# Reading a nanobody interface on shikimate kinase

The starting design is a 121-residue nanobody modelled against shikimate kinase from Verrucomicrobiae. Every structure and binding effect here is computed rather than measured.

Target sequence: MAQATAAENASDTPPNQGRRRNLVLIGFMGTGKSSVGRRVAESLGFQFVDTDQMVIKYAGKSIAQIFADEGEERFRELETEALRRCTLADGQVIATGGGIVTQPRNHGLLQLAGHVVWLTAKPDTVLDRVSRNHDRPLLQTDDPLATIRDLYASRVELYRACAAEEIDTTNLSLEETAHGLSESARIALG

Starting nanobody: QVQLQESGGGLVQAGGSLRLSCTYSGQTSSIFMIGWFRQAPGKERETVATITFTTGRTQYADAVKGRFTISRDNAKDTVYLEMNSLKPEDTAVYYCASAPPYLDSLEFYNWGQGTQVTVSS

Here is the predicted structure of the unmutated complex.
């Protein structure tokens, strides 16, 4: 019961609710979590952190290598630990991996870590954005949009359940998204 | 973990047919998609076909469309690649691999050891 009501008074939020003063970004790949997150962190005077980069640092190898050597369960353990460490500090914009919501044990940690915002985009836009960075094996087929839609279908309700707020980035520039998100963060973390 | 084992490779004449099998085991609830890939000597690995477990949707590379069929037999925990009208350029080591629903980068991470297909003229 961290917020009395966000709409009523941002200054009314008790300081000891256990929720940290961080902005947490969830969402699918291609929605701008890292690029928007860095811009918002600069605007707020916050540190930008990325849970996937924390995992890479802890493991000393790439995420693909973690899966190959140690399996998905090990990656998910490291991902949860990275998120838990984010709950130990304030003043962060935390970008998370697109699958972080699939582990129920992460749901409480996301709430504890800060104000959770879901960055979303229509599947067509996601495809366009990810395709700009050269070929990916899953996209080397006759209907890559269908693949993205299938992945969205498996995750959409999880994102919705974990998020306090949703921002559709489909028709927004990086600057527009960062501005709106910065304003939302100032209100929510006030 | 998900483990994958390919079988069914061999030598076949051009115009012939072959069926590859990819048997999967372990944490199979983690499988979003299984794909077949191939790599000829001196070439990069390329996608051949994929099947999405939640929808049954199949997809194919242009080079094999109309000749190859990917399918799944849930009772046998096996994904098949039926290859018809084989050509010498289909000669390669064929691999299957799985992608979980949790990967952000649309990448395959559990790979089998591969099975050789050789198409003679």
């Amino acid at each position: 019961m961290a917020q009395a009501t966000a709409a009523e008074n941002a200054s009314d939020t008790p300081p000891n609710q256990g929720r940290r003063r961080n902005l947490v970004l969830i969402g699918f790949m291609g929605t701008g979590k890292s690029s928007v997150g860095r811009r918002v962190a600069e605007s707020l005077g916050f540190q930008f952190v990325d849970t996937d980069q924390m995992v890479i640092k802890y493991a000393g190898k790439s995420i693909a290598q973690i899966f190959a050597d140690e399996g998905e369960e090990r990656f998910r353990e490291l991902e949860t630990e990275a998120l838990r460490r984010c709950t130990l500090a304030d003043g962060q914009v935390i970008a998370t991996g697109g699958g972080i919501v699939t582990q129920p044990r992460n749901h409480g940690l996301l709430q504890l870590a800060g104000h959770v915002v879901w960055l979303t985009a229509k599947p067509d836009t996601v495809l366009d954005r990810v395709s700009r960075n050269h070929d990916r094996p899953l996209l080397q087929t006759d209907d890559p949009l269908a693949t993205i839609r299938d992945l969205y279908a498996s995750r959409v309700e999880l994102y919705r359940a974990c998020a306090a707020e949703e921002i559709d980035t489909t028709n927004l520039s990086l600057e527009e998204t960062a501005h709106g998100l910065s304003e939302s963060a100032r209100i929510a973390l006030g | 973990q998900v483990q994958l084992q390919e079988s069914g490779g061999g030598l076949v004449q051009a115009g012939g047919s072959l069926r590859l099998s990819c048997t999967y085991s372990g944490q199979t609830s983690s499988i979003f998609m299984i794909g077949w890939f191939r790599q000829a000597p001196g070439k990069e690995r390329e996608t051949v076909a994929t099947i999405t477990f939640t929808t049954g949707r199949t997809q194919y590379a242009d080079a094999v469309k109309g000749r190859f069929t990917i399918s799944r037999d849930n009772a046998k925990d096996t994904v098949y690649l039926e290859m018809n009208s084989l050509k010498p350029e289909d000669t390669a080591v064929y691999y299957c691999a799985s992608a979980p629903p949790y990967l952000d980068s649309l990448e395959f991470y559990n790979w089998g050891q591969g099975t050789q297909v050789t198409v003679s003229s």

Numbering runs sequentially along each chain and follows no antibody scheme. In CDR1, binder F32 lies against target D150 and L151. In CDR2, binder R57 forms a salt bridge with target D150, while Q59 hydrogen-bonds to target T141, D143 and T147. CDR3 sets L106 among target M29, L138 and L139, and Y109 against target F67. The framework also reaches the target, at P137, Q140 and D142.

All mutations are in the binder. Each variant is built on and compared with the baseline, the best design so far.

## The nonpolar contacts of CDR1 and CDR3

Does the F32L, M33F, L106Y variant gain or lose predicted affinity?

Prediction: It loses affinity. In the baseline, binder M33 and L106 both touch target L138, and F32 covers target L151. Two larger rings might crowd this patch, but the variant has no reliable pose in which to check.

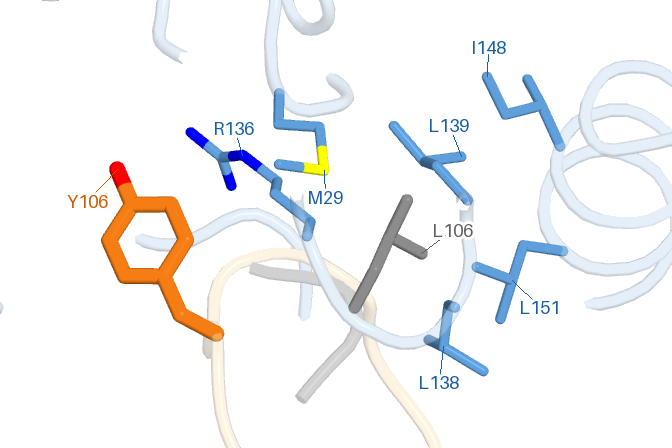
L106Y, laid onto the earlier design's pose, near target M29, L138 and L139, with the old side chain gray, the new one orange and target residues blue. Each close-up shows one of several predicted models, with close polar atoms joined by dashes; the discussion ignores those that don't recur across predictions.

Do F32S and Y109H confer improved recognition in the model?

Prediction: No, recognition worsens greatly. The original rings rest on target L151 and F67, respectively. Both replacements are smaller and more polar, which may cost nonpolar contact at two sites at once, though the new placement is uncertain.

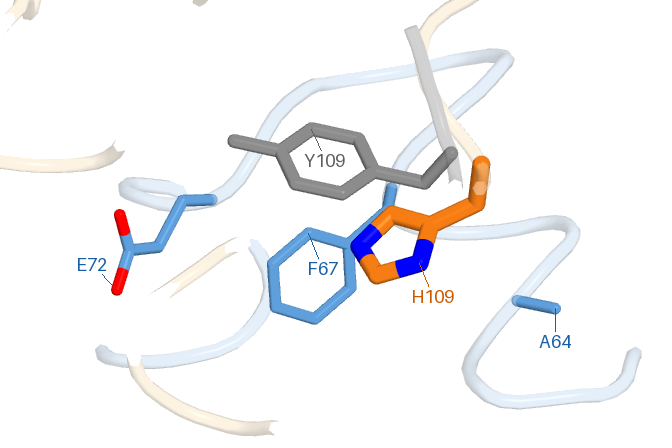
Y109H beside target A64, F67 and E72.

Is the F32T, T55S variant a stronger predicted binder?

Prediction: No, it is weaker. Threonine brings a hydroxyl to the position facing target L151, and serine removes a methyl from a residue that only grazes target D150. Without a dependable pose, neither mutation can be singled out.

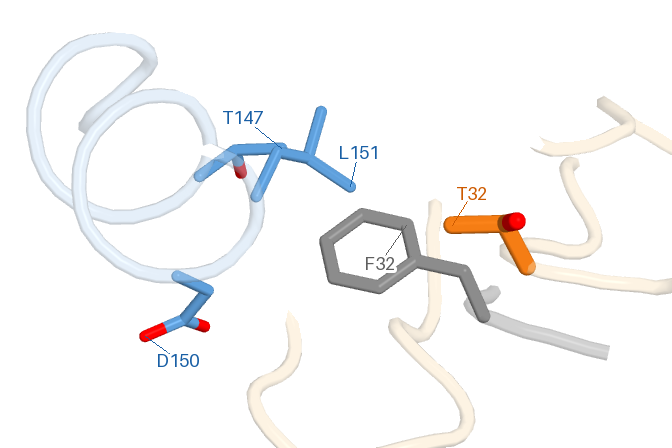
F32T with target T147, D150 and L151.

## CDR3 around target R155

Is there any predicted binding benefit from T54L, P101Q and L103D?

Prediction: None; the set is a liability. Binder T54 has no lasting contact, P101 hydrogen-bonds to target R155 through its backbone, and L103 brushes that arginine. An aspartate could in principle pair with it, but the model settles on no clear arrangement.

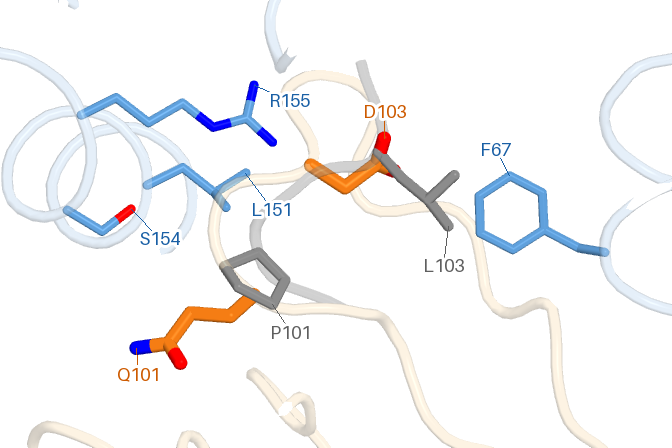
L103D and P101Q, laid onto the earlier design's pose, near target F67, L151 and R155.

Does modelled affinity rise or fall with L103Y and L106W?

Prediction: It falls. Both leucines become bulky aromatics, and the pose becomes unreliable. Tryptophan may be too large for the space that binder L106 fills beside target M29 and L138, although the tyrosine could also contribute.

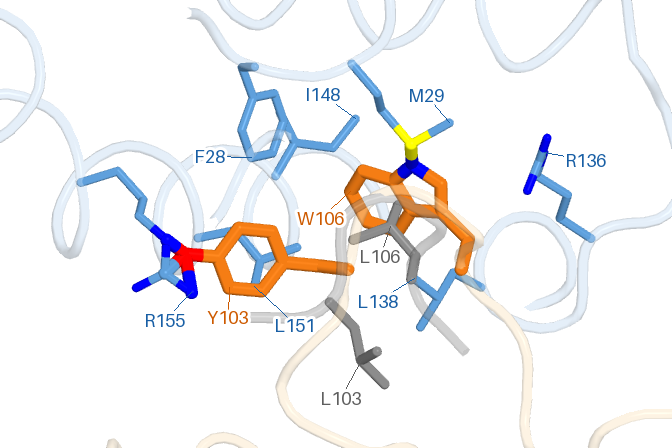
L106W and L103Y among target M29, L138, I148 and R155.

Do P101N, E107Y and Y109R improve computed recognition?

Prediction: No, recognition worsens. These mutations replace the proline bonded to target R155, a glutamate skimming target A64 and L138, and the tyrosine lying on target F67. Losing that ring is a plausible cost, but no trustworthy pose confirms it.

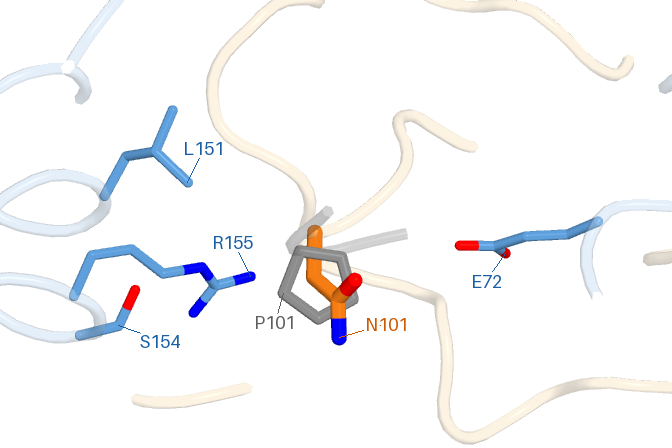
P101N near target L151, S154 and R155.

Is the T52I, P101K variant expected to bind more strongly?

Prediction: No, it binds about as well. Binder I52 keeps threonine's contact with target D150 and adds T147. Binder K101 loses proline's backbone bond to target R155 and only skims it and L151. Gain and loss may cancel, and the starting design remains the baseline.

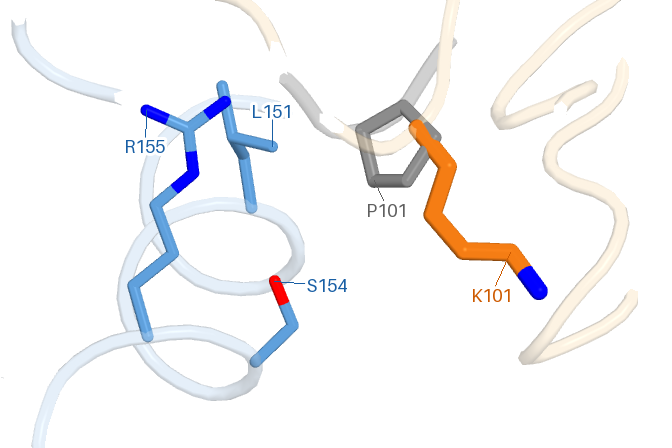
P101K alongside target L151, S154 and R155.

## The polar face of CDR2 and its neighbouring loops

Does the model find any benefit in Q59N, L103V and S105P?

Prediction: Yes, a benefit, and all three carry forward. The shorter binder N59 gives up a hydrogen bond to target T141 but keeps those to T147 and the D143 backbone. Binder V103, like leucine, hardly reaches target R155. Binder P105 nestles against target M29 and L151, where serine made only glancing contact with M29 and R136.

Elsewhere, binder S30 gains a hydrogen bond to target E72, and binder D104 no longer sits near the like charge of target D52. Better packing and less repulsion may both help, but the credit belongs to the set.

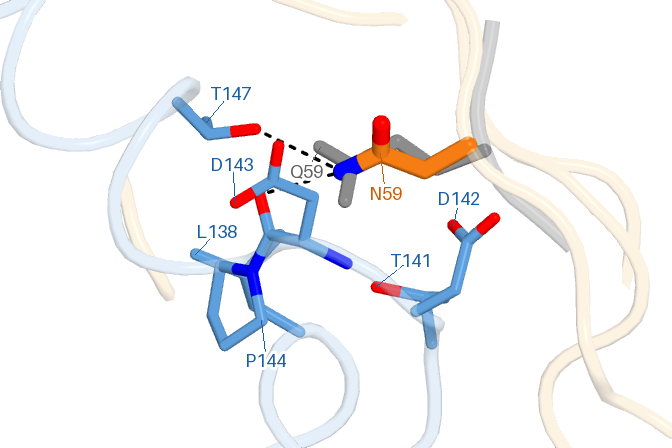
Q59N with target T141, D143 and T147.

Does the S30E, Y102W, F108L variant gain or lose affinity in the model?

Prediction: It loses affinity. In the baseline, binder S30 bonds to target E72, Y102 leans on target R76, and F108 meets target P137. A glutamate facing E72 could be repelled, though the uncertain pose leaves the cause open.

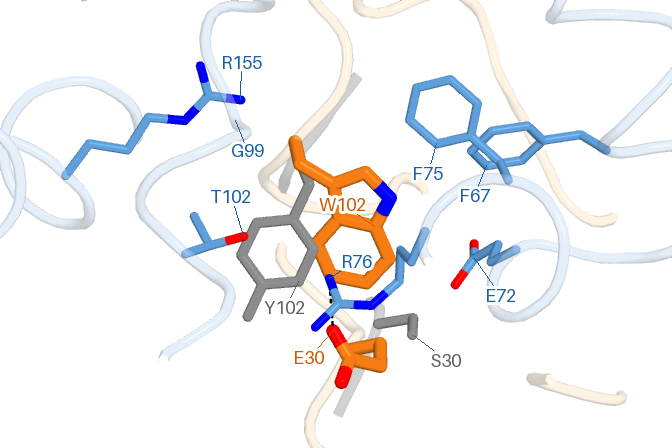
Y102W and S30E near target E72, F75 and R76.

Does R57Y confer better predicted recognition?

Prediction: No, recognition worsens. Tyrosine keeps arginine's contact with target A146 and hydrogen-bonds to target D143, but the salt bridge to target D150 disappears. Binder T52 and T54 form new hydrogen bonds to D150, apparently without making up the loss. This single mutation suggests that the charge pair matters.

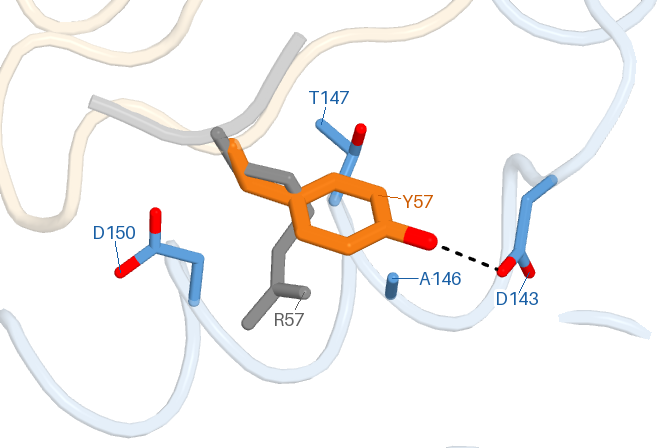
R57Y beside target D143, A146 and D150.

Is the R57H, N59K variant computed to be a stronger binder?

Prediction: No, it is far weaker. Histidine is shorter than arginine and mostly neutral, so it is a poor partner for target D150. Lysine may also be unable to reproduce asparagine's bonds to target D143 and T147. Both ideas are inferences, since no convincing pose emerges.

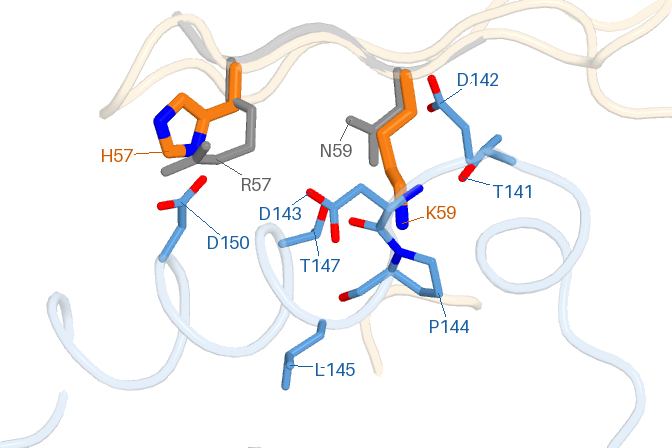
N59K and R57H, laid onto the earlier design's pose, near target D143, T147 and D150.

## The loops facing target R76, P137 and L151

Is any binding benefit expected from P101K with Y102S?

Prediction: Yes, a benefit, and the pair joins the baseline. Where binder Y102 simply leans on target R76, S102 hydrogen-bonds to both R76 and E72. Binder K101 keeps the backbone bond to target R155, and V103 adds another. A small polar residue may let the loop settle closer. P101K brings no net gain alongside T52I, so its value may depend on its surroundings.

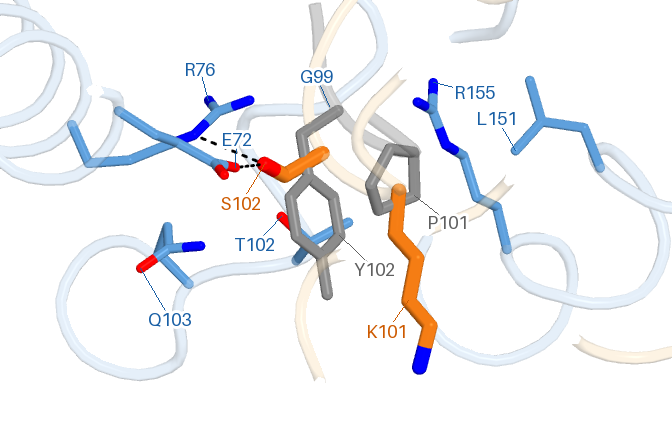
Y102S and P101K with target E72, R76 and R155.

Do T54S and F108P raise or lower predicted affinity?

Prediction: They raise it, and both are kept. Position 54 has no stable contact before or after. Binder P108 touches target P137 and L138, whereas phenylalanine reaches only P137. Binder F37 and L106 gain contact with target L138 and L139, respectively, although binder T47 loses its bonds to target Q140. A snugger nonpolar fit seems likely, but neither mutation is tested alone.

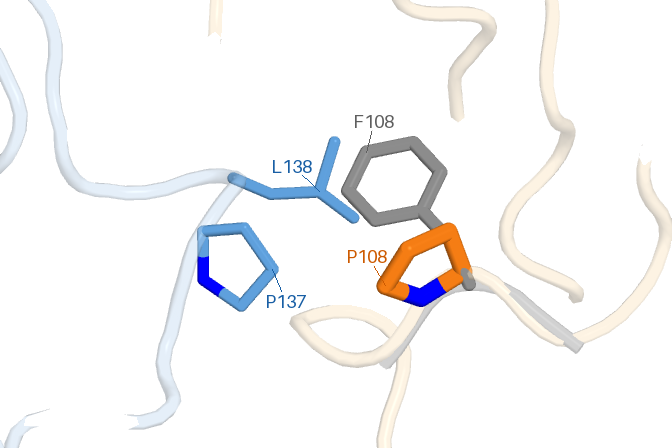
F108P against target P137 and L138.

Does F32V improve modelled recognition?

Prediction: Yes, recognition improves, and V32 enters the baseline. Valine stays on target L151 and gives up phenylalanine's contact with target D150. Binder M33 now reaches L151 too, and binder T50 meets target L138. A compact, nonpolar side chain may leave its neighbours room to pack. Leucine, serine and threonine appear here only with other mutations on the starting design, so their losses do not show that a ring is needed.

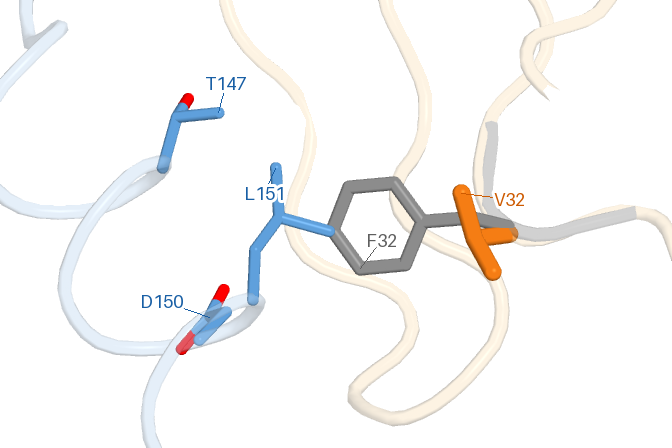
F32V near target T147, D150 and L151.

Does E107R make a stronger predicted binder?

Prediction: No, it binds about as well, so E107 stays. Its salt bridge with target R136 gives way to two positive charges close together. However, binder D104 takes over the pairing with R136 while losing its bond to the target G98 backbone, which may cushion the charge reversal.

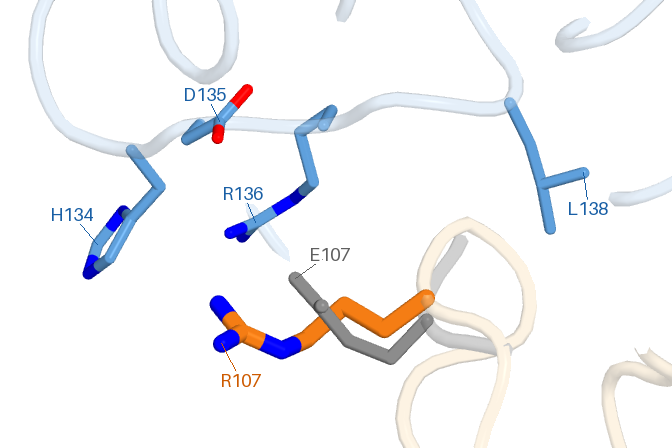
E107R beside target D135, R136 and L138.

Is there any computed benefit from R57V and L106Y?

Prediction: None; they are a severe liability. Valine cannot form a salt bridge with target D150, and tyrosine adds bulk and a hydroxyl where leucine fits among target M29, L139 and I148. The pose is unresolved, but the loss agrees with the other variants at both positions.

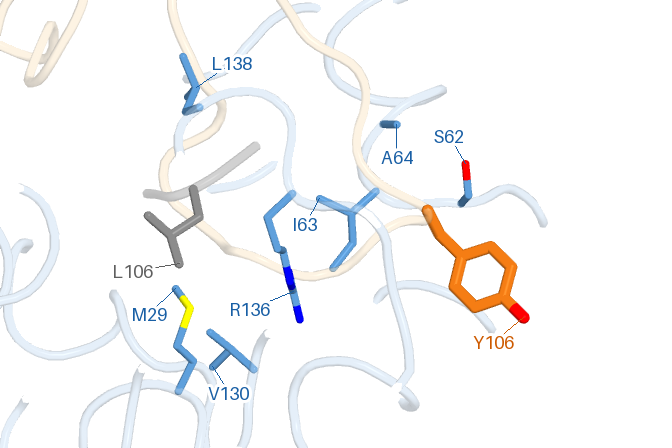
L106Y, laid onto the earlier design's pose, near target M29, R136 and L138.

## The assembled interface

The best design carries F32V, T54S, Q59N, P101K, Y102S, L103V, S105P and F108P. It is predicted to bind far better than the start, with a confidently modelled interface.

Final nanobody: QVQLQESGGGLVQAGGSLRLSCTYSGQTSSIVMIGWFRQAPGKERETVATITFSTGRTNYADAVKGRFTISRDNAKDTVYLEMNSLKPEDTAVYYCASAPKSVDPLEPYNWGQGTQVTVSS

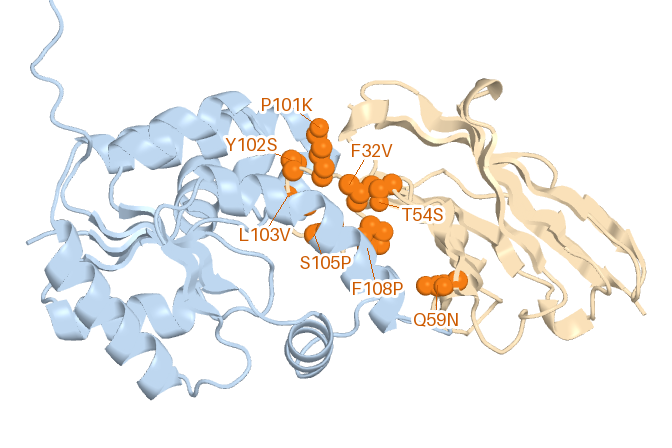
The whole final complex, with the target pale blue, the binder pale orange and the side chains that differ from the start as orange spheres.

The predictions favor compact nonpolar side chains against target M29, P137, L138 and L151, supplied by binder V32, M33, P105, L106 and P108. They also favor keeping binder Y109 on target F67, though it is only ever replaced alongside other mutations.

Around that patch, they favor well-matched polar partners. Binder R57 pairs with target D150, framework K65 with target D142, and the short amide of N59 with target D143 and T147. The small hydroxyls of binder S30 and S102 serve the region around target E72 and R76, while the CDR3 backbone bonds to target R155. The charge at binder position 107 appears more flexible.

The clearest thing to avoid is removing binder R57. Aromatics at binder position 106 and polar residues at position 32 also accompany predicted losses, although that evidence comes only from combined mutations.